Designing a nanobody against an RGS2-like protein

The target, Regulator of G-protein signaling 2-like from Cyprininae, poses a problem of mixed chemistry. Its site spans helices and loops where acidic and basic side chains lie among leucines, prolines and aromatic rings. A binder must cover nonpolar surface while finding partners for the polar groups it takes out of water.

Target sequence: MCALKLYTFFILSWKCGLTALRMFMKSEHSEENIEFWMACEEFKKIRSRSKLESRAKTIYDKFIRPDSPKEINLDFYTRESLQQSLLIPTQSSFKAAQNRAYFLMEHNSYPRFLDSELYHRLCRFAAGER

Starting nanobody (VHH): EVQLLESGGGLVQAGDSLRLSCAASGRTRHLRVSGWFRQAPGKEREFVAAINWSGGSTYYADSVKGRFTISRDNAKNTVYLQMNSLKPEDTAIYYCAAETFPVTSLIYRPNFYAYWGQGTQVTVSS

Computed backbone of the complex, before any changes:
């Protein structure tokens, strides 16, 4: 059994860890936060103005618009801040919302993930690769 | 939860003018773009005009530039399309559309807009 507790930051920066956490969150029907977080990481890499605007609309329609397919849970102030930043989208437009998704993962999904079979399988996999 | 209701359509002669109205109700405070589209029988829905609520910037399809004018009345949450010098090829069902995401490079696309009216028929006879 893996004795090490992995920080949320480390899991999100490791491809196998990210995949395992996403699978766990999907099994709890809460994958919108990690999928949104991932989409925001890719959004930061966009350099073309037209691609930035198009991707911002895609993220908005999937995760932000009320009653969207994978609407994330934003507090009133974060939602209002996002609406204002989207008047002129920049690479940082989703920063506050992304921080909220990270907070929710860190305080809700991640502690349960650490107790899951998926986490223990990840630990065995990592140990086996040594 | 935005509802759009078009009015002002009808049958007119070539060369006539007509003004369409689109009244918005519900959660309208976040609307950023309003537009008009039209659809003739057997054709795809095409862009006609749009207006950005923030700066009042207007955009027109080439086929209507100089003849059509889009405008907005903030107090009434209403968008207008003034159609002058109407031609038979302007015959279509005209749809009002609205959206909360304000990026202007996307306003020509029907699937950019989340909210749509039921449409109003405009028929221009020669």
């Amino acid at each position: 059994m893996c004795a090490l507790k992995l920080y949320t930051f480390f899991i999100l920066s490791w491809k196998c860890g990210l995949t395992a956490l996403r699978m766990f969150m999907k099994s709890e029907h809460s994958e919108e936060n990690i999928e949104f977080w991932m989409a925001c990481e890719e959004f930061k890499k966009i350099r073309s103005r037209s691609k930035l605007e198009s991707r911002a609309k895609t993220i908005y329609d999937k995760f932000i618009r009320p009653d969207s397919p994978k609407e994330i849970n934003l507090d009133f102030y974060t939602r209002e801040s996002l609406q204002q930043s989207l008047l002129i989208p920049t690479q940082s437009s989703f920063k506050a919302a992304q921080n909220r998704a990270y907070f929710l993962m860190e305080h809700n999904s991640y502690p349960r993930f650490l107790d899951s079979e998926l986490y223990h399988r990840l630990c065995r996999f990592a140990a086996g690769e040594r | 939860e935005v509802q759009l209701l078009e009015s002002g359509g009808g049958l007119v002669q070539a060369g006539d003018s007509l003004r369409l109205s689109c009244a918005a109700s519900g959660r309208t405070r976040h609307l950023r773009v309003s537009g008009w589209f039209r659809q003739a029988p057997g054709k795809e829905r095409e862009f006609v005009a749009a207006i950005n609520w923030s700066g009042g910037s207007t955009y027109y399809a080439d086929s209507v530039k100089g003849r059509f004018t889009i405008s907005r009345d903030n107090a009434k949450n209403t968008v207008y399309l003034q159609m002058n010098s109407l031609k038979p090829e302007d015959t279509a069902i005209y749809y009002c559309a609205a959206e909360t995401f304000p990026v202007t490079s996307l306003i020509y696309r029907p699937n950019f807009y989340a909210y749509w009216g039921q449409g109003t028929q405009v028929t221009v006879s020669s």

All structures here are computed rather than measured, so read every effect on binding as a prediction. Numbering is sequential along each chain, not by an antibody scheme. Each round makes one substitution in the best design so far, initially the starting nanobody.

Problem, round 1. Binder Ala114, in CDR3, rests against target Arg65. Is Ala114 to Gly predicted to make a better or a worse binder?

Solution. A worse binder, so Ala114 stays. The variant has no reliably modelled placement on the target. Glycine removes the methyl group and frees the backbone, and either change could unsettle this end of the loop.

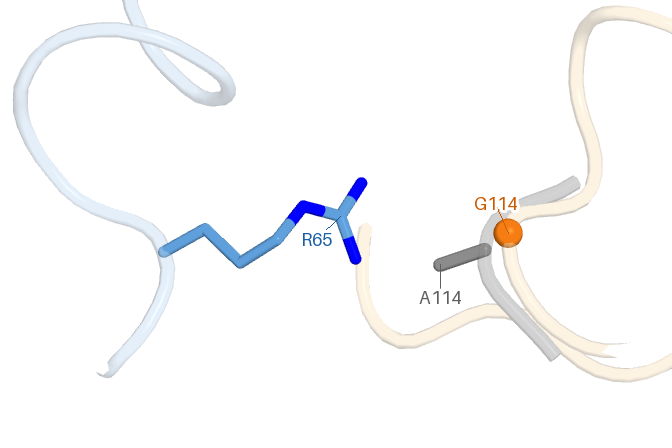
Ala114 to Gly beside target Arg65, with the old side chain gray, the new one orange and target residues blue. These views use one predicted model apiece and draw its polar contacts as dashes; the text follows the consensus of the predictions, so the two can differ.

Problem, round 2. Binder Ser54, in CDR2, makes no consistent contact with the target. Is the Ser54 to Met variant predicted to outperform the best design so far?

Solution. Yes, it outperforms, and Met54 is carried forward. The longer side chain just grazes target Gln84. Its reach may help, but so faint a contact does not really explain the gain.

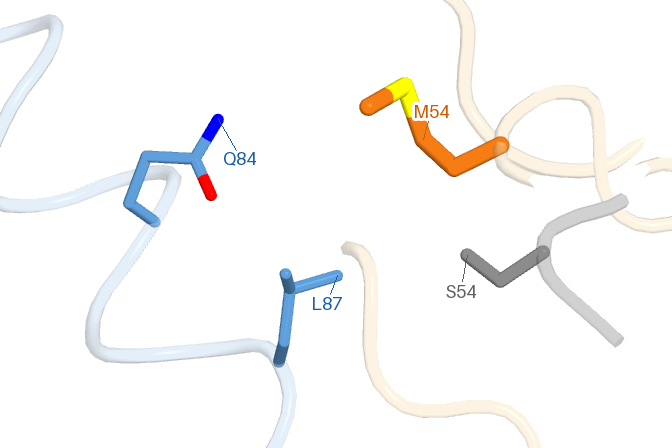
Ser54 to Met, with target Gln84 and Leu87.

Problem, round 3. Binder Leu106, in CDR3, now only brushes target Glu53. Would the Leu106 to Met variant be preferred for engaging the target?

Solution. Yes, it is predicted to bind better, and Met106 is kept. It lies against target Lys57, while in CDR1, binder Arg27 gains contact with target Pro66 and binder His30 with target Gln83. Flexible, unbranched methionine probably fits well along the hydrocarbon stem of the lysine.

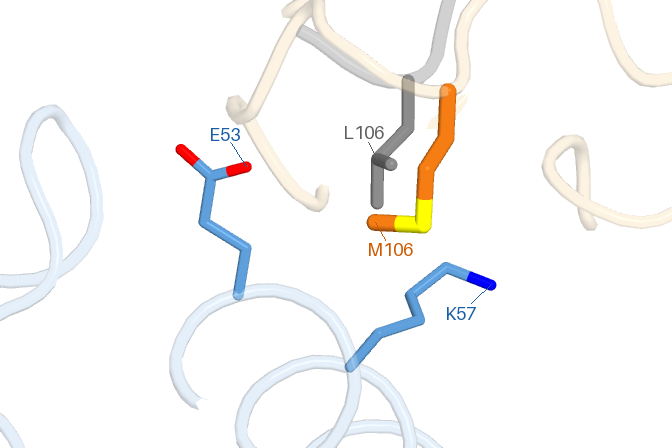
Leu106 to Met, with target Glu53 and Lys57.

Problem, round 4. Binder Phe101, in CDR3, nestles among target Ala56, Lys57, Tyr60 and Leu86. Does Phe101 to Glu improve predicted recognition of the target?

Solution. No, recognition worsens greatly, and Phe101 stays. No dependable bound arrangement emerges. Despite the nearby lysine, this patch offers mostly nonpolar surface, where burying a carboxylate is likely to be costly.

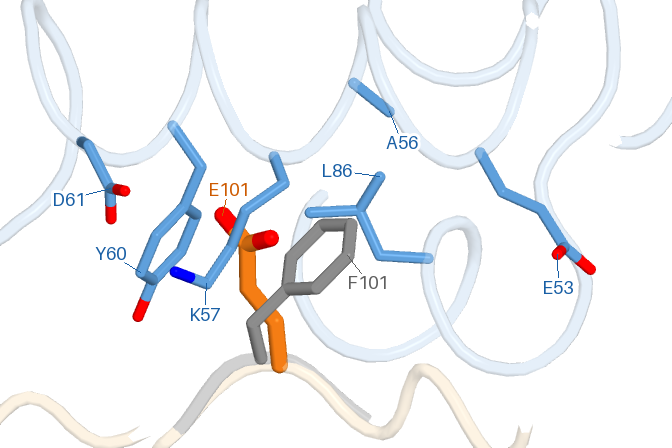
Phe101 to Glu, laid onto the earlier design's pose, with target Ala56, Lys57, Tyr60 and Leu86.

Problem, round 5. Binder Asn111, in CDR3, lightly touches target Lys57. What happens to predicted affinity with Asn111 to Ser?

Solution. Affinity holds about steady, and the substitution is not adopted. Serine keeps the same marginal contact, suggesting that either small polar residue serves at this edge of the interface.

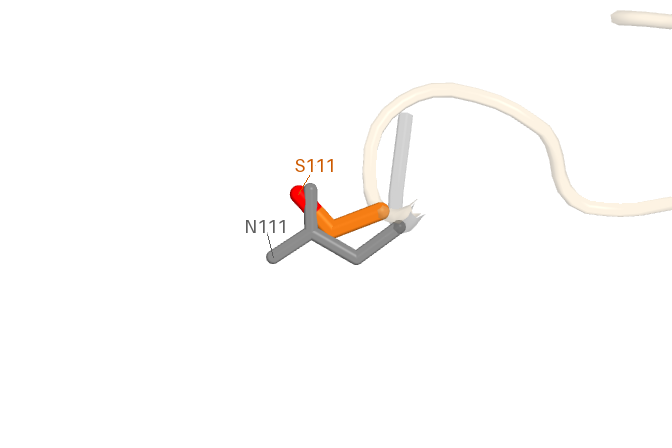
Asn111 to Ser, with no target residue near enough to be drawn.

Problem, round 6. Binder Glu99, in CDR3, forms a salt bridge with target Arg65 but also sits near the like charge of target Asp61. Should we expect a better or a worse binder from Glu99 to Phe?

Solution. A far worse binder, so Glu99 is retained. The variant cannot be placed with confidence. Losing the salt bridge and putting a bulky ring among charged groups probably outweighs any relief from repulsion.

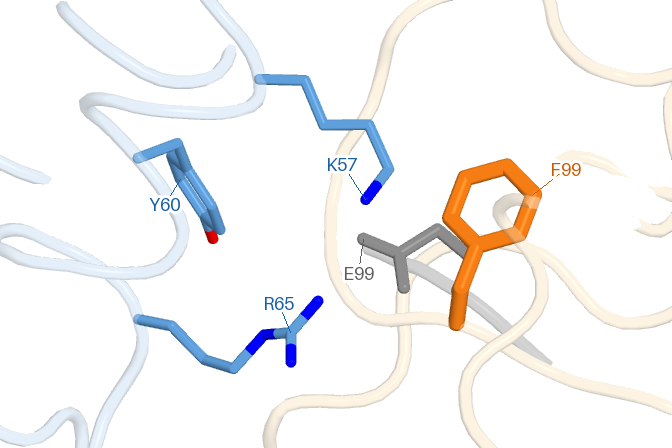
Glu99 to Phe, with target Lys57, Tyr60 and Arg65.

Problem, round 7. Binder Tyr115, at the end of CDR3, skims target Arg65. Does the Tyr115 to Gln variant outperform the best design so far in predicted binding?

Solution. No, it underperforms and is set aside. Glutamine makes no lasting target contact, and binder His30 loses its contact with target Gln83. The tyrosine may support the neighbouring loops as well as reaching the arginine.

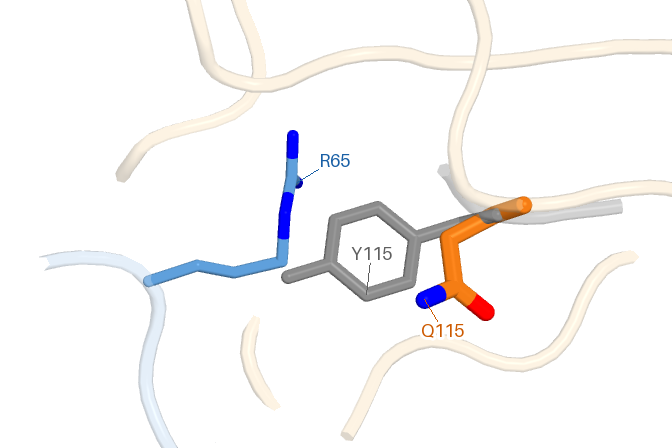
Tyr115 to Gln, with target Arg65.

Problem, round 8. Binder Arg32, in CDR1, has only glancing contact with target Gln83 and Leu87. Would the Arg32 to Leu variant be preferred for engaging the target?

Solution. No, the best design so far is predicted to bind far better and keeps its place. The variant yields no trustworthy model of the complex. The old contacts are too faint to explain this, though arginine may help shape the binder's own loops.

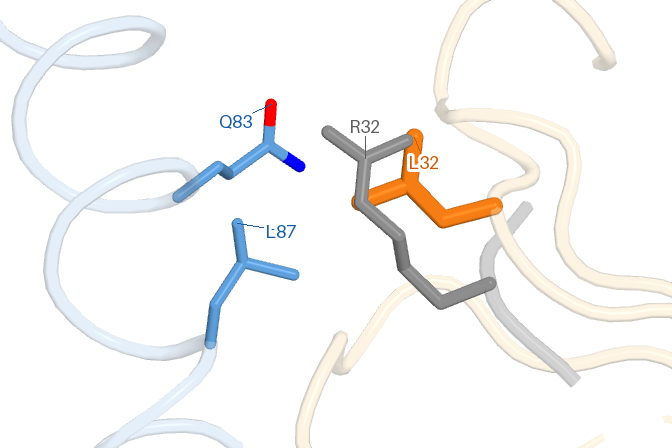
Arg32 to Leu, with target Gln83 and Leu87.

Problem, round 9. Binder Ser105, in CDR3, hydrogen bonds to target Glu53. Is Ser105 to Asn expected to improve recognition?

Solution. No, recognition worsens, and Ser105 stays. Asparagine only grazes Glu53, and binder Val103 loses contact with target Glu53 and Pro89. The short hydroxyl seems to fit a spacing that the larger amide cannot match.

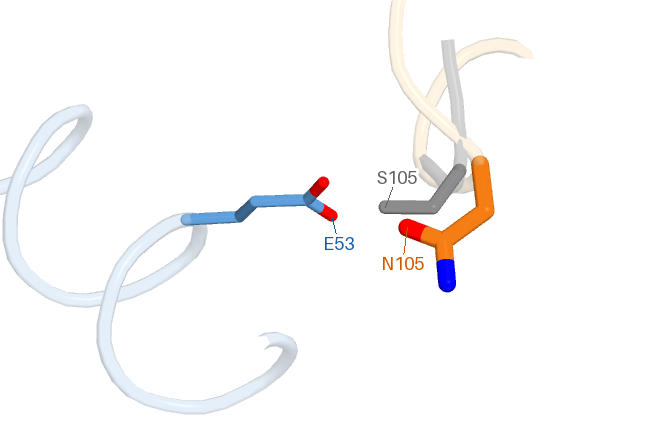
Ser105 to Asn, with target Glu53.

Problem, round 10. Binder Phe101 still sits against target Ala56, Lys57, Tyr60 and Leu86. What happens to predicted affinity with Phe101 to Pro?

Solution. Affinity falls sharply, and the substitution is dropped. Its position on the target is uncertain. Proline is probably too short to fill the patch, and it also restricts the backbone and removes an amide hydrogen.

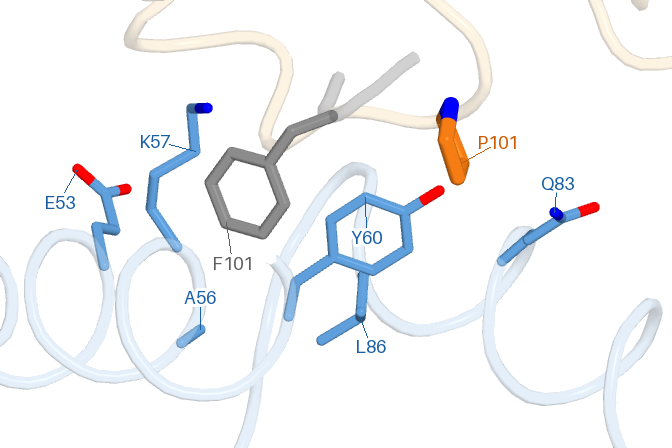
Phe101 to Pro, with target Ala56, Lys57, Tyr60 and Leu86.

Problem, round 11. Binder Phe101 has the same target neighbours as before. Does Phe101 to Leu give a better or a worse binder in the prediction?

Solution. Neither; it stays comparable, and Phe101 remains. Leucine reaches target Lys57, Tyr60 and Leu86, though not Ala56. Elsewhere, contacts are traded: binder Arg27 moves from target Pro66 to a salt bridge with Asp67, binder Arg29 leaves target Phe76 and Glu80, and binder His30 and Met54 meet target Pro66 and Gln83 respectively. A nonpolar side chain of suitable size appears sufficient, even without a ring.

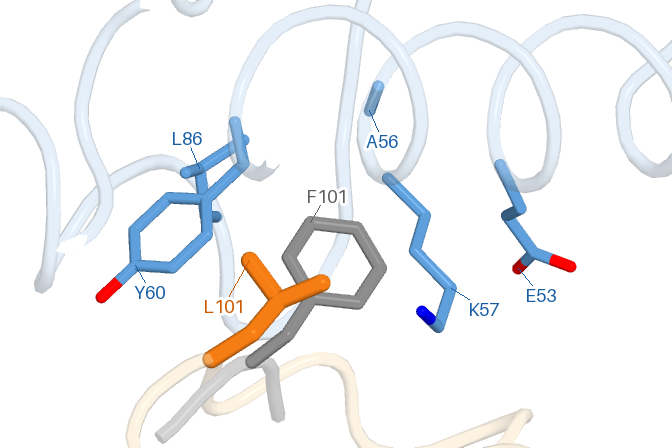
Phe101 to Leu, with target Ala56, Lys57, Tyr60 and Leu86.

Problem, round 12. Binder Val103, in CDR3, lies against target Glu53 and Pro89. Is the Val103 to Asn variant predicted to outperform the best design so far?

Solution. Yes, by a large margin, and Asn103 is carried forward. It keeps those contacts, hydrogen bonds to the backbone of target Leu87, and forms a backbone-to-backbone hydrogen bond with target Leu86. Binder Pro102 also gains contact with target Gln83. Where a helix ends, backbone groups are left without partners, and the amide likely supplies one as valine's side chain cannot.

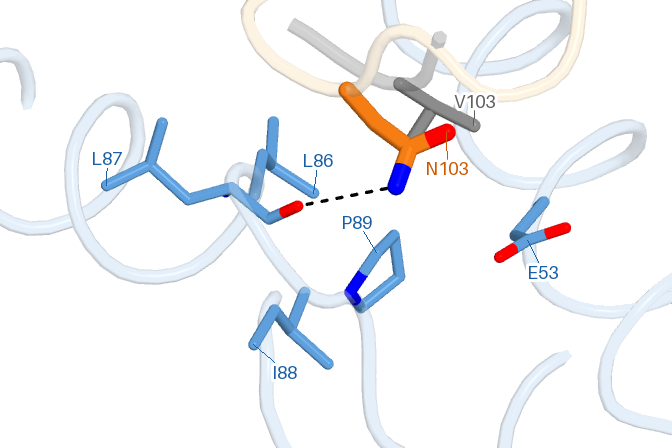
Val103 to Asn, with target Glu53, Leu86, Leu87 and Pro89.

Problem, round 13. Binder Thr100, in CDR3, hydrogen bonds to target Tyr60 and Arg65, and through its backbone to target Gln83. Would the Thr100 to Ile variant be preferred for engaging the target?

Solution. No, the best design so far is predicted to bind far better, so Thr100 stays. Isoleucine leans on Tyr60 without those hydrogen bonds, and binder Pro102 loses target Gln83 and Leu86. New contacts from binder His30 and Arg32 do not compensate. Both threonine and isoleucine are beta-branched, so the lost hydroxyl is the likely cause, perhaps along with added bulk.

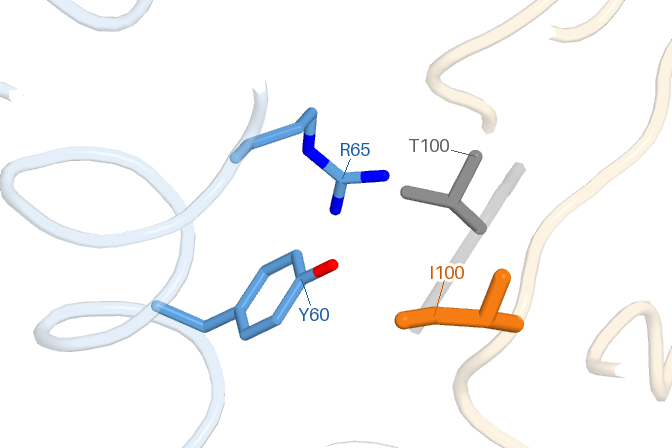
Thr100 to Ile, with target Tyr60 and Arg65.

Problem, round 14. Binder Phe101 continues to contact target Ala56, Lys57, Tyr60 and Leu86. Does Phe101 to Trp improve predicted recognition?

Solution. No, recognition worsens greatly, and Phe101 is kept. Tryptophan touches the same residues, but binder Glu99 loses contact with target Lys57, and binder Arg29 loses its salt bridge to target Glu80. Binder Arg27 pairs with target Glu71 while approaching the like charge of target Arg79. The larger ring may shift the whole binder, which would fit a patch that accepts phenylalanine or leucine but has little spare room.

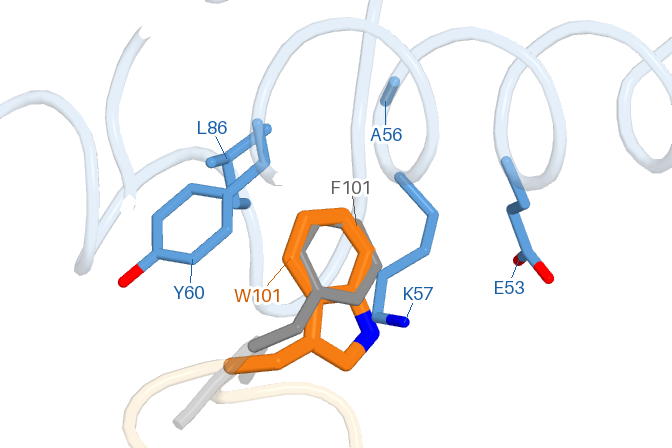
Phe101 to Trp, with target Ala56, Lys57, Tyr60 and Leu86.

Problem, round 15. Binder Pro102, in CDR3, fits against target Gln83, Leu86 and Leu87. What happens to predicted affinity with Pro102 to Tyr?

Solution. Affinity falls steeply, so Pro102 stays. No convincing bound arrangement is found. Tyrosine may be too bulky here, and the loop may need proline's rigidity.

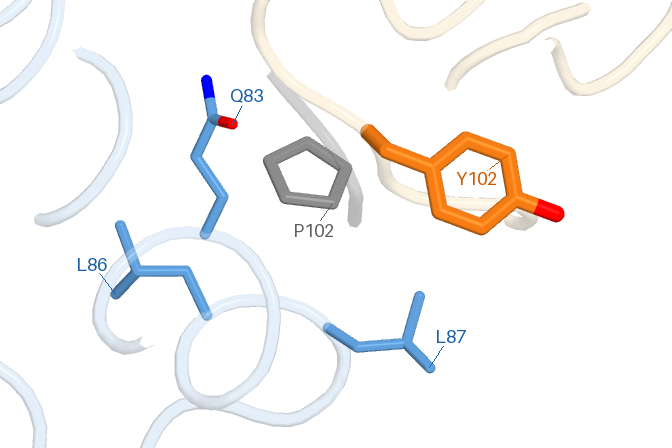
Pro102 to Tyr, with target Gln83, Leu86 and Leu87.

The best design overall comes from round 12 and combines Ser54 to Met, Leu106 to Met and Val103 to Asn. It is predicted to bind far better than the starting nanobody, although its modelled interface is only moderately confident.

Final sequence: EVQLLESGGGLVQAGDSLRLSCAASGRTRHLRVSGWFRQAPGKEREFVAAINWMGGSTYYADSVKGRFTISRDNAKNTVYLQMNSLKPEDTAIYYCAAETFPNTSMIYRPNFYAYWGQGTQVTVSS

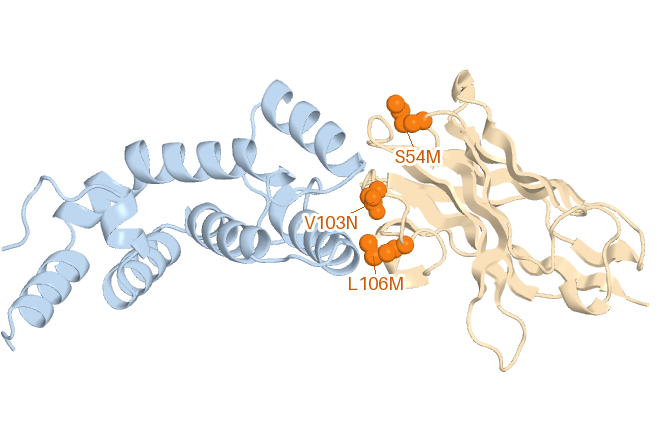
The final complex, with the target pale blue, the binder pale orange and side chains that differ from the start as orange spheres.

The predictions favor an interface carried by CDR3, with polar and nonpolar side chains closely matched to their neighbours. On the polar side, they favor an acid at binder position 99 for target Arg65, a hydroxyl at 100 for target Tyr60 and Arg65, an amide at 103 for the target backbone at Leu87, and a small hydroxyl at 105 for target Glu53. On the nonpolar side, they favor phenylalanine or leucine at 101, proline at 102 against target Leu86 and Leu87, and methionine at 106 along target Lys57.

Around this core, binder Arg27, Arg29 and His30 meet target Asp67 and Glu80 in the final model, though none is tested by substitution. The predictions also favor Ala114 and Tyr115 beside target Arg65, along with binder Arg32 and Met54 for less clear reasons, while position 111 tolerates serine. They argue against charge, proline or an oversized ring at 101, a bulky ring at 102, and any trade of the core's salt bridge or hydrogen bonds for extra bulk.